# Antibody variants against a heme-binding protein from Pseudomonadota

Target, a heme-binding protein from Pseudomonadota: MSKMKQKLFAGFFAAGSMVVAFSAGAQVSTSGYVLPMNLALQGALEAVQTCAAKGYDVTATVVDVAGTPQVVLRGDHATIHTKDTAYRKAYTIVTMGPIFHLDVTSQFLDTLAKYPPLAAQGLAATPNVLALPGGAAIKVHDEIVAGIGVGGSPGGDKDEACAKAGVAKIQAGLPH

Starting antibody Fv, with VH and VL each numbered sequentially: VH: QVQLQESGPGLVKPSQTLSLTCSFSGFSLSNDYYILGWIRQPSGKGLEWLAYIEDSDDTYYNPSLKSRLTISKDTSKNQVSLKITSVTAADTAVYFCARGDTPDFAYWGQGTLVTVSS VL: DIQMTQSTSSLSASVGDRVTITCRASQRVGIFVAWYQQKPGKAVKLLIYYASTLQSGVPSRFSGSGSGTDYTLTISSLQQEDFATYFCQQMHKFTVTFGQGTKLEIK

Modelled complex:
């Protein structure tokens, strides 16, 4: 495990020579399922409303497996930085999630803690990656098919609870 | 399907501690997002919320009763519990557990009657 | 603390009538209001959440409206099975408060 992680990690930093063909990358999307916009909207709305019920003003963003925004909902009074943080948390879960088998971005922090500090810093500095709690995977048959990210509450753990609520809301509408 | 069942003592003497347990099926306390709450109803009266606990273990209590209430959960047993200390006749009620996604309680148990009597 | 007031404790109506039950919050609670139905010997049933969203499996004759402090539950054409007590509930900023209930009786 440790040696395989370092080899895959080194492949990321070695840029392009081997990582493009690895089995971990090949597992990003095998189902061909595309999350319908209506479900993406319902998940994002539930995440925003769950946080709003607690008094937290947030943005929720749903991205597809490529990290392309599908839905962006800025809750009332959410600050402009949440446009970027919600997106980057969603991006992180659909990119790092398949590699490290993540359900939520707080687990990415646990993953990074096992790496030497310079390697962890390098991985976390990948463009559009944000090593903070607040992202949750949308899964079909244990495959990540989309991701939701939340930003704007007084802690990443609070954001992540709202992201999980969004996933839970749409679970019944996903293929089984 | 989600099902909830309350379990309680039926009869409790004044000044004792009332302990209630709710057992769940159809979802996992370790893997899902949820809130779990306790609500009571004295005979012929309305509903009174007592407490709820989130999947994160954050707890929230009715402010008028907070000093007497403790809510907790046991994820390995799929259970949530409520303790009410120093009970009086005013605590006689039907006690419901309920689960919601937020900010509501979508699934309720059938309730268990608790009588506080000498 | 946020109080929810149902000013009508009992309401009589006939099958087929349009029935409106009202609830007022002591301060603004936005859309964070739910409506419940309780029948003797039955589990409490969620009807409406987020003030106006119909719960799955609830008949379309039920609807909710309101934002801010004033909320209504409407039954567009009352049916025999709709005799029950109806409660509003707020859950804004971590506290939960129920209205006193409105008992709906048939004439």

All structures and outcomes described here come from computation, and none has been checked by experiment.

## The VL side of the interface

Step 1 makes the mutation VL Tyr50→Asn, which is predicted to impair binding. In the starting design, this CDR-L2 tyrosine hydrogen-bonds to target Glu46 and lies against both Glu46 and Gln49 on a target helix. The asparagine variant cannot be placed reliably on the target. Asparagine can also form hydrogen bonds, but it probably lacks the reach and broad ring surface to do both jobs. The starting design remains the incumbent, the best design so far.

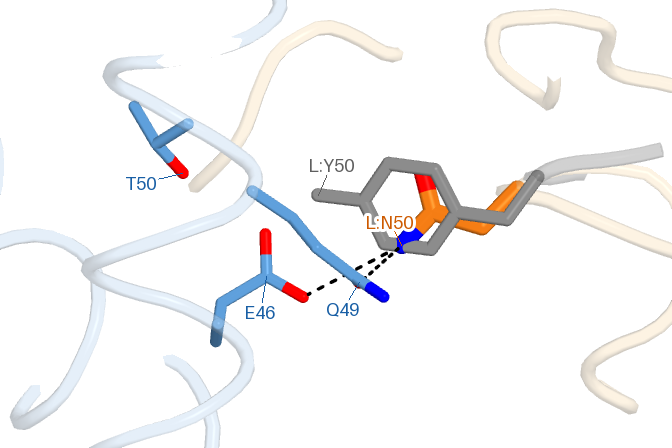
VL Tyr50→Asn, with the old side chain in gray, the new one in orange, and target Glu46, Gln49 and Thr50 in blue. Only one of the repeated predictions is pictured each time, with dashes for its possible hydrogen bonds; the discussion ignores those that don't recur across predictions.

In step 2, VL Phe32→Asn, predicted affinity falls. The phenylalanine, in CDR-L1, covers target Ala52 and Ala53, whose methyl groups offer a small nonpolar patch that a flat ring can approach closely. The variant's binding mode is uncertain, but a short, polar amide would plausibly cover that patch poorly.

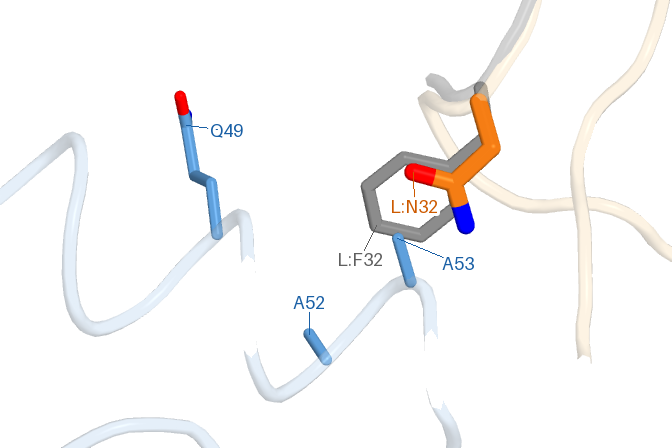
VL Phe32→Asn beside target Gln49, Ala52 and Ala53.

Step 3, VL His92→Asp in CDR-L3, is inferior by the score. The histidine only grazes target Ala52 and Ala53, and no dependable arrangement emerges with aspartate, so the contacts explain little. One possibility is that a carboxylate pays to shed water beside alanines that offer no compensating charge.

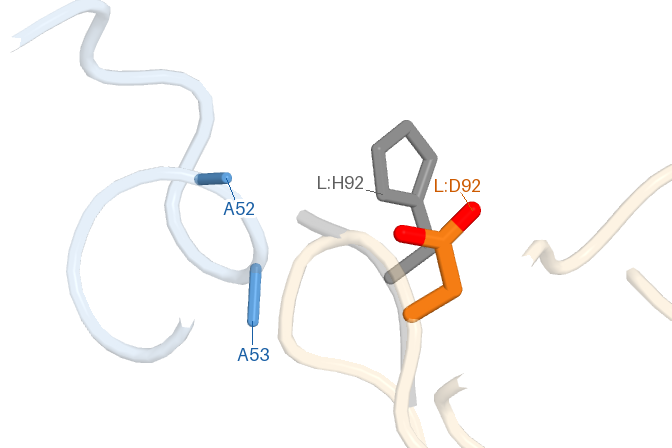
VL His92→Asp with target Ala52 and Ala53.

Step 4 tries VL Phe32→Tyr, and the variant is expected to be a weaker binder. Tyrosine keeps the ring that rests on target Ala52 and Ala53 and adds only a hydroxyl, yet the complex is no longer modelled with confidence. This suggests that even a small polar addition is unwelcome here.

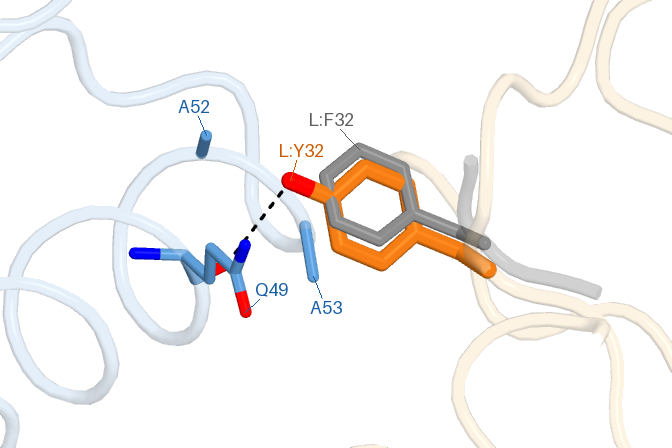
VL Phe32→Tyr near target Gln49, Ala52 and Ala53.

With VL Tyr49→Arg in step 5, the modelled interface deteriorates. This framework tyrosine forms a hydrogen bond with target Lys169. Where the arginine would sit is unclear, but its side chain cannot accept a hydrogen bond from lysine, and the two positive charges may repel each other.

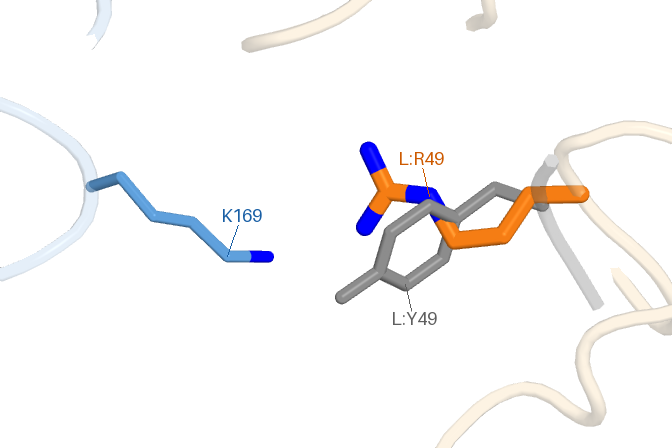
VL Tyr49→Arg and target Lys169.

Step 6, VL Phe32→Ile, lowers predicted affinity. The ring over target Ala52 and Ala53 is gone, and no trustworthy geometry shows what replaces it. Since isoleucine is also nonpolar, hydrophobicity alone seems insufficient: a branched side chain may fit the alanines less well than a flat one. None of these VL mutations is carried forward.

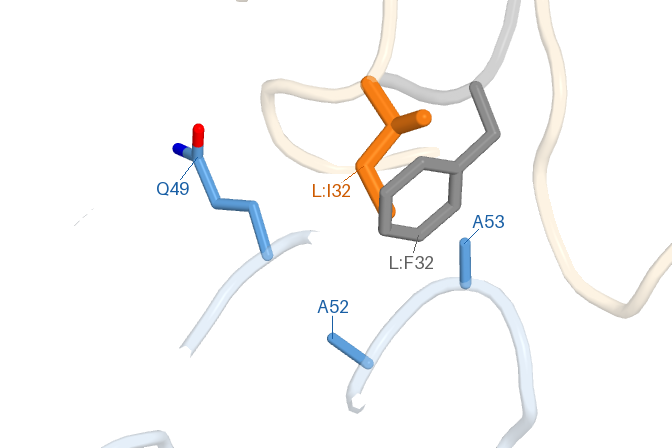
VL Phe32→Ile alongside target Gln49, Ala52 and Ala53.

## CDR-H1, CDR-H2 and the lysine-bearing helix

Step 7 introduces VH Tyr33→Arg and is predicted to impair binding. The CDR-H1 tyrosine leans on target Lys164 and Ala165, on a second helix that also carries Lys158 and Lys169. The variant has no reliable docking arrangement. A reasonable inference is that a ring suits the hydrocarbon stem of a lysine, whereas arginine brings positive charge to a surface already rich in it.

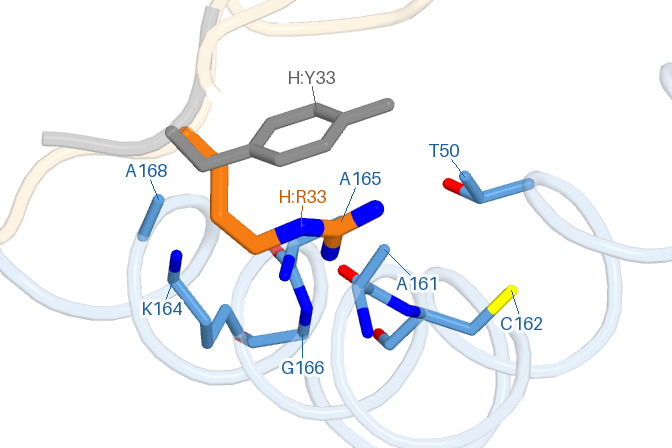
VH Tyr33→Arg, superimposed on the incumbent's pose, with target residues including Thr50, Ala161, Lys164 and Ala165.

Step 8, VH Asp58→Glu in CDR-H2, leaves predicted affinity essentially unchanged. The aspartate forms a salt bridge with target Lys158, while glutamate, one methylene longer, makes only glancing contact with that lysine. The bridge therefore appears to contribute little, as is common for ion pairs that compete with water. The starting design is still the incumbent.

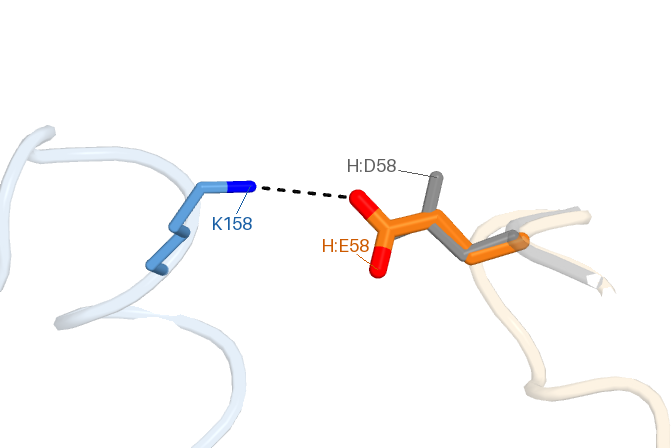
VH Asp58→Glu next to target Lys158.

## CDR-L1 and CDR-H3 along the Glu46 helix

In step 9, VL Phe32→Arg gives a design that is inferior by the score. The ring on target Ala52 and Ala53 gives way to a long, charged side chain, and the variant's placement is unresolved. Target Glu46 lies on the same helix, but any attraction to it apparently fails to make up for the lost nonpolar cover.

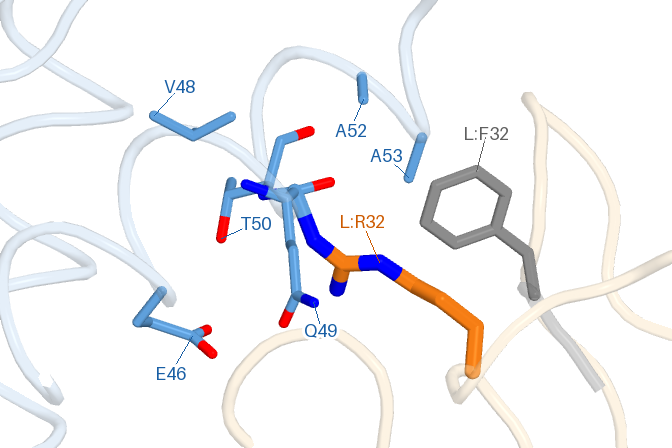
VL Phe32→Arg with target residues including Glu46, Gln49, Ala52 and Ala53.

Step 10 makes VH Asp101→Ser in CDR-H3, and predicted affinity rises sharply. The aspartate has no persistent contact with the target, and the serine merely brushes target Glu46. Next door, however, VH Thr102 now rests against target Lys54.

The serine's own contact seems too small to explain so large a gain. Removing a negative charge near Glu46 may relieve repulsion and let the loop settle against the helix, since charges can interact without touching. The design with VH Ser101 becomes the incumbent.

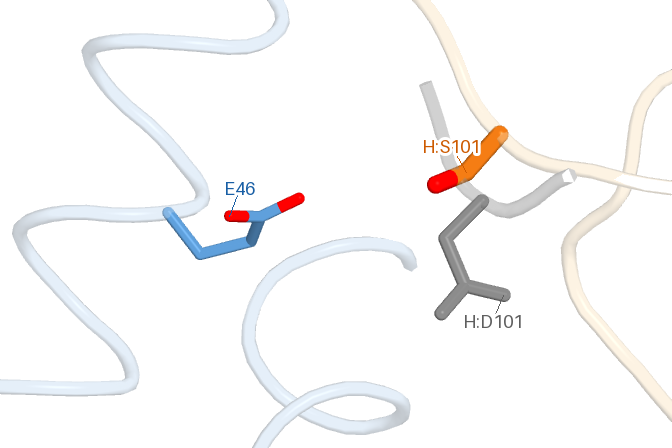
VH Asp101→Ser and target Glu46.

Step 11 puts VL Phe32→His into this new incumbent, and the result is expected to be a much weaker binder. Phenylalanine covers target Ala52 and Ala53, whereas the histidine variant yields no convincing complex. Histidine is flat and aromatic, but its ring is smaller and more polar, which probably matches two methyl groups poorly. Phenylalanine stays.

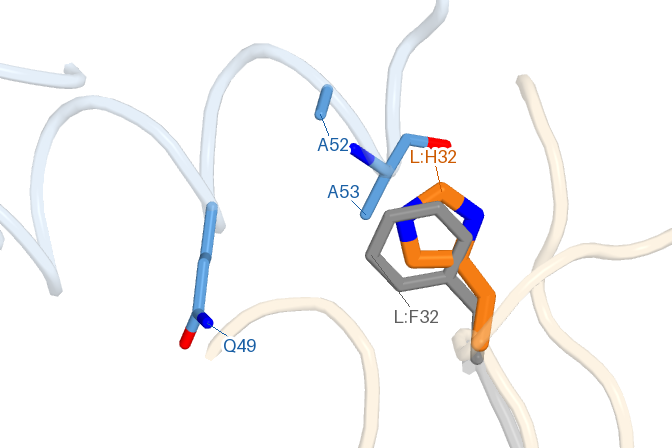
VL Phe32→His beside target Gln49, Ala52 and Ala53.

With VH Asp104→Arg in step 12, the modelled interface improves greatly. The aspartate, also in CDR-H3, has no stable partner on the target. Arginine forms a salt bridge with target Glu46, and VH Thr102 gains a backbone hydrogen bond to target Thr50.

Reversing the charge plausibly turns repulsion from Glu46 into attraction, with a side chain long enough to span the gap. The arginine also comes near the positive charge of target Lys169, but any penalty appears to be outweighed. The incumbent now carries both VH Ser101 and VH Arg104.

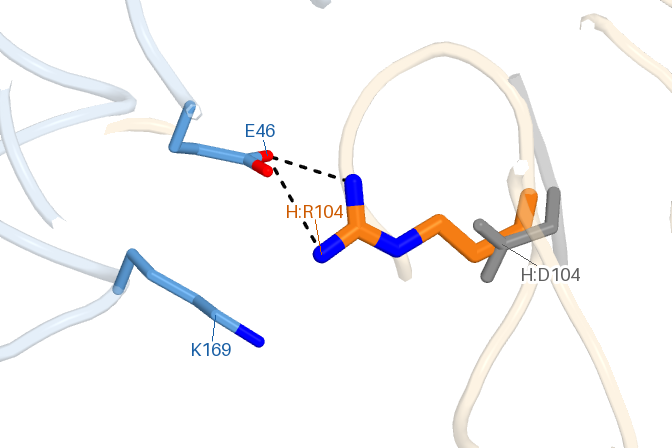
VH Asp104→Arg with target Glu46 and Lys169.

Step 13 repeats VL Phe32→Tyr on this background, and predicted affinity falls. This time the contacts can be read: tyrosine lies on target Ala52 and Ala53 as phenylalanine does, and VH Tyr33 even gains contact with target Thr50. These contacts do not explain the decline. A cost for partly burying the hydroxyl would fit both tyrosine results, though it remains an inference. The mutation is not kept.

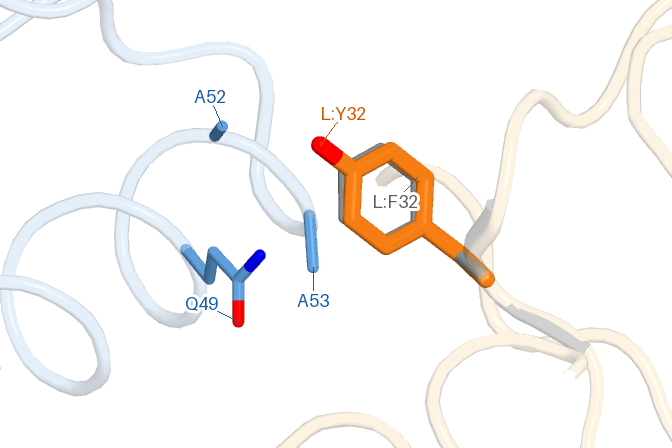
VL Phe32→Tyr shown with target Gln49, Ala52 and Ala53.

Step 14, VH Arg104→Leu, is predicted to impair binding severely. Leucine makes no lasting contact with the target, the salt bridge to target Glu46 disappears, and VH Thr102 loses its backbone hydrogen bond to target Thr50. Leucine avoids both aspartate's negative charge and arginine's like-charge encounter with target Lys169, yet that is not enough. Arginine thus seems to contribute something of its own, probably an ion pair that also steadies the loop, and it is retained.

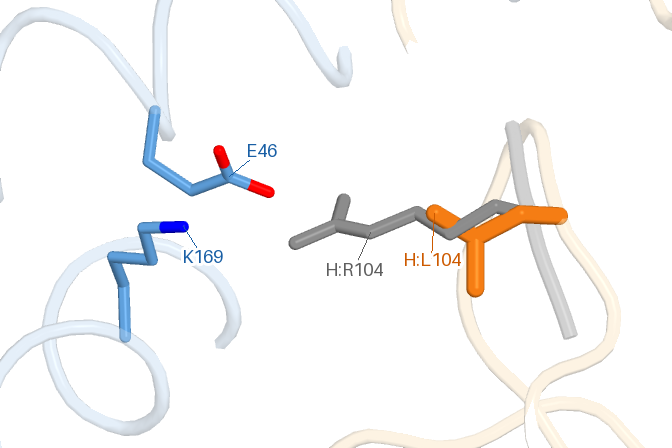
VH Arg104→Leu near target Glu46 and Lys169.

## CDR-L3 and the helix end at Ala53

In step 15, VL Met91→Phe, the modelled interface deteriorates. The CDR-L3 methionine touches target Ala53 only lightly, and phenylalanine makes fuller contact with it. Elsewhere, however, VH Thr102 loses its backbone hydrogen bond to target Thr50, and VL Lys93 no longer rests on target Gly55. The rigid, bulkier ring may win its own contact by displacing its neighbours. Methionine is kept.

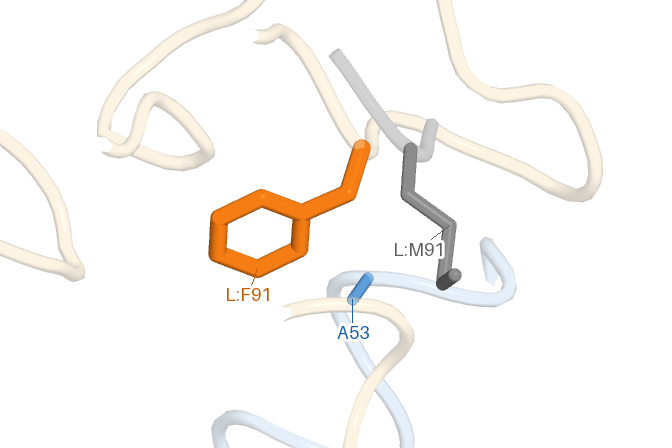
VL Met91→Phe beside target Ala53.

## The interface as a whole

The best design overall is the incumbent from step 12, which combines VH Asp101→Ser and VH Asp104→Arg with an unchanged VL. It is expected to be a far stronger binder than the starting design, and its interface is modelled with confidence.

Its sequence: VH: QVQLQESGPGLVKPSQTLSLTCSFSGFSLSNDYYILGWIRQPSGKGLEWLAYIEDSDDTYYNPSLKSRLTISKDTSKNQVSLKITSVTAADTAVYFCARGSTPRFAYWGQGTLVTVSS VL: DIQMTQSTSSLSASVGDRVTITCRASQRVGIFVAWYQQKPGKAVKLLIYYASTLQSGVPSRFSGSGSGTDYTLTISSLQQEDFATYFCQQMHKFTVTFGQGTKLEIK

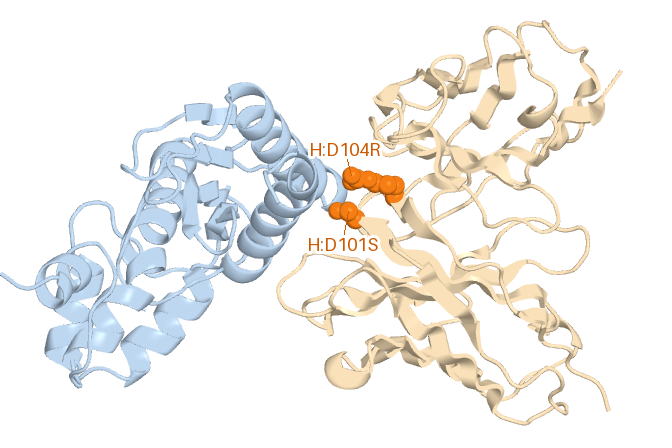
The whole final complex, with the target in pale blue, the binder in pale orange, and the side chains from VH Asp101→Ser and VH Asp104→Arg as orange spheres.

Around target Glu46, the predictions favor a CDR-H3 of complementary charge: a long, positive arginine at VH 104 and a small, neutral serine at VH 101. In that setting, VH Thr102 engages target Thr50 and Lys54, while VH Pro103 sits on target Ala53.

They also favor aromatic residues along both helices. Phenylalanine at VL 32 outranks every replacement tried over target Ala52 and Ala53. Tyrosine suits VL 50, where it hydrogen-bonds to target Glu46 and Thr50, VL 49, where it bonds to target Lys169, and VH 33, where it covers target Ala161, Lys164 and Ala165. Each of these tyrosines is compared with just one alternative.

Other contacts are never varied, so their importance is less certain. Acidic VH Glu54 and VH Asp55 pair with target Lys54 and Lys164, respectively, and VL Lys93 and Phe94 hold the target from Ala53 to Gly55. VH 58 accepts either acid, and in the best design its aspartate lies near the like-charged target Asp157 with no bridge to Lys158.

The predictions argue against aspartate at VH 101, VH 104 or VL 92, leucine at VH 104, and arginine in place of the tyrosines that face target lysines. They likewise disfavor a short amide at VL 50, a polar, charged or branched side chain at VL 32, and a bulky ring at VL 91.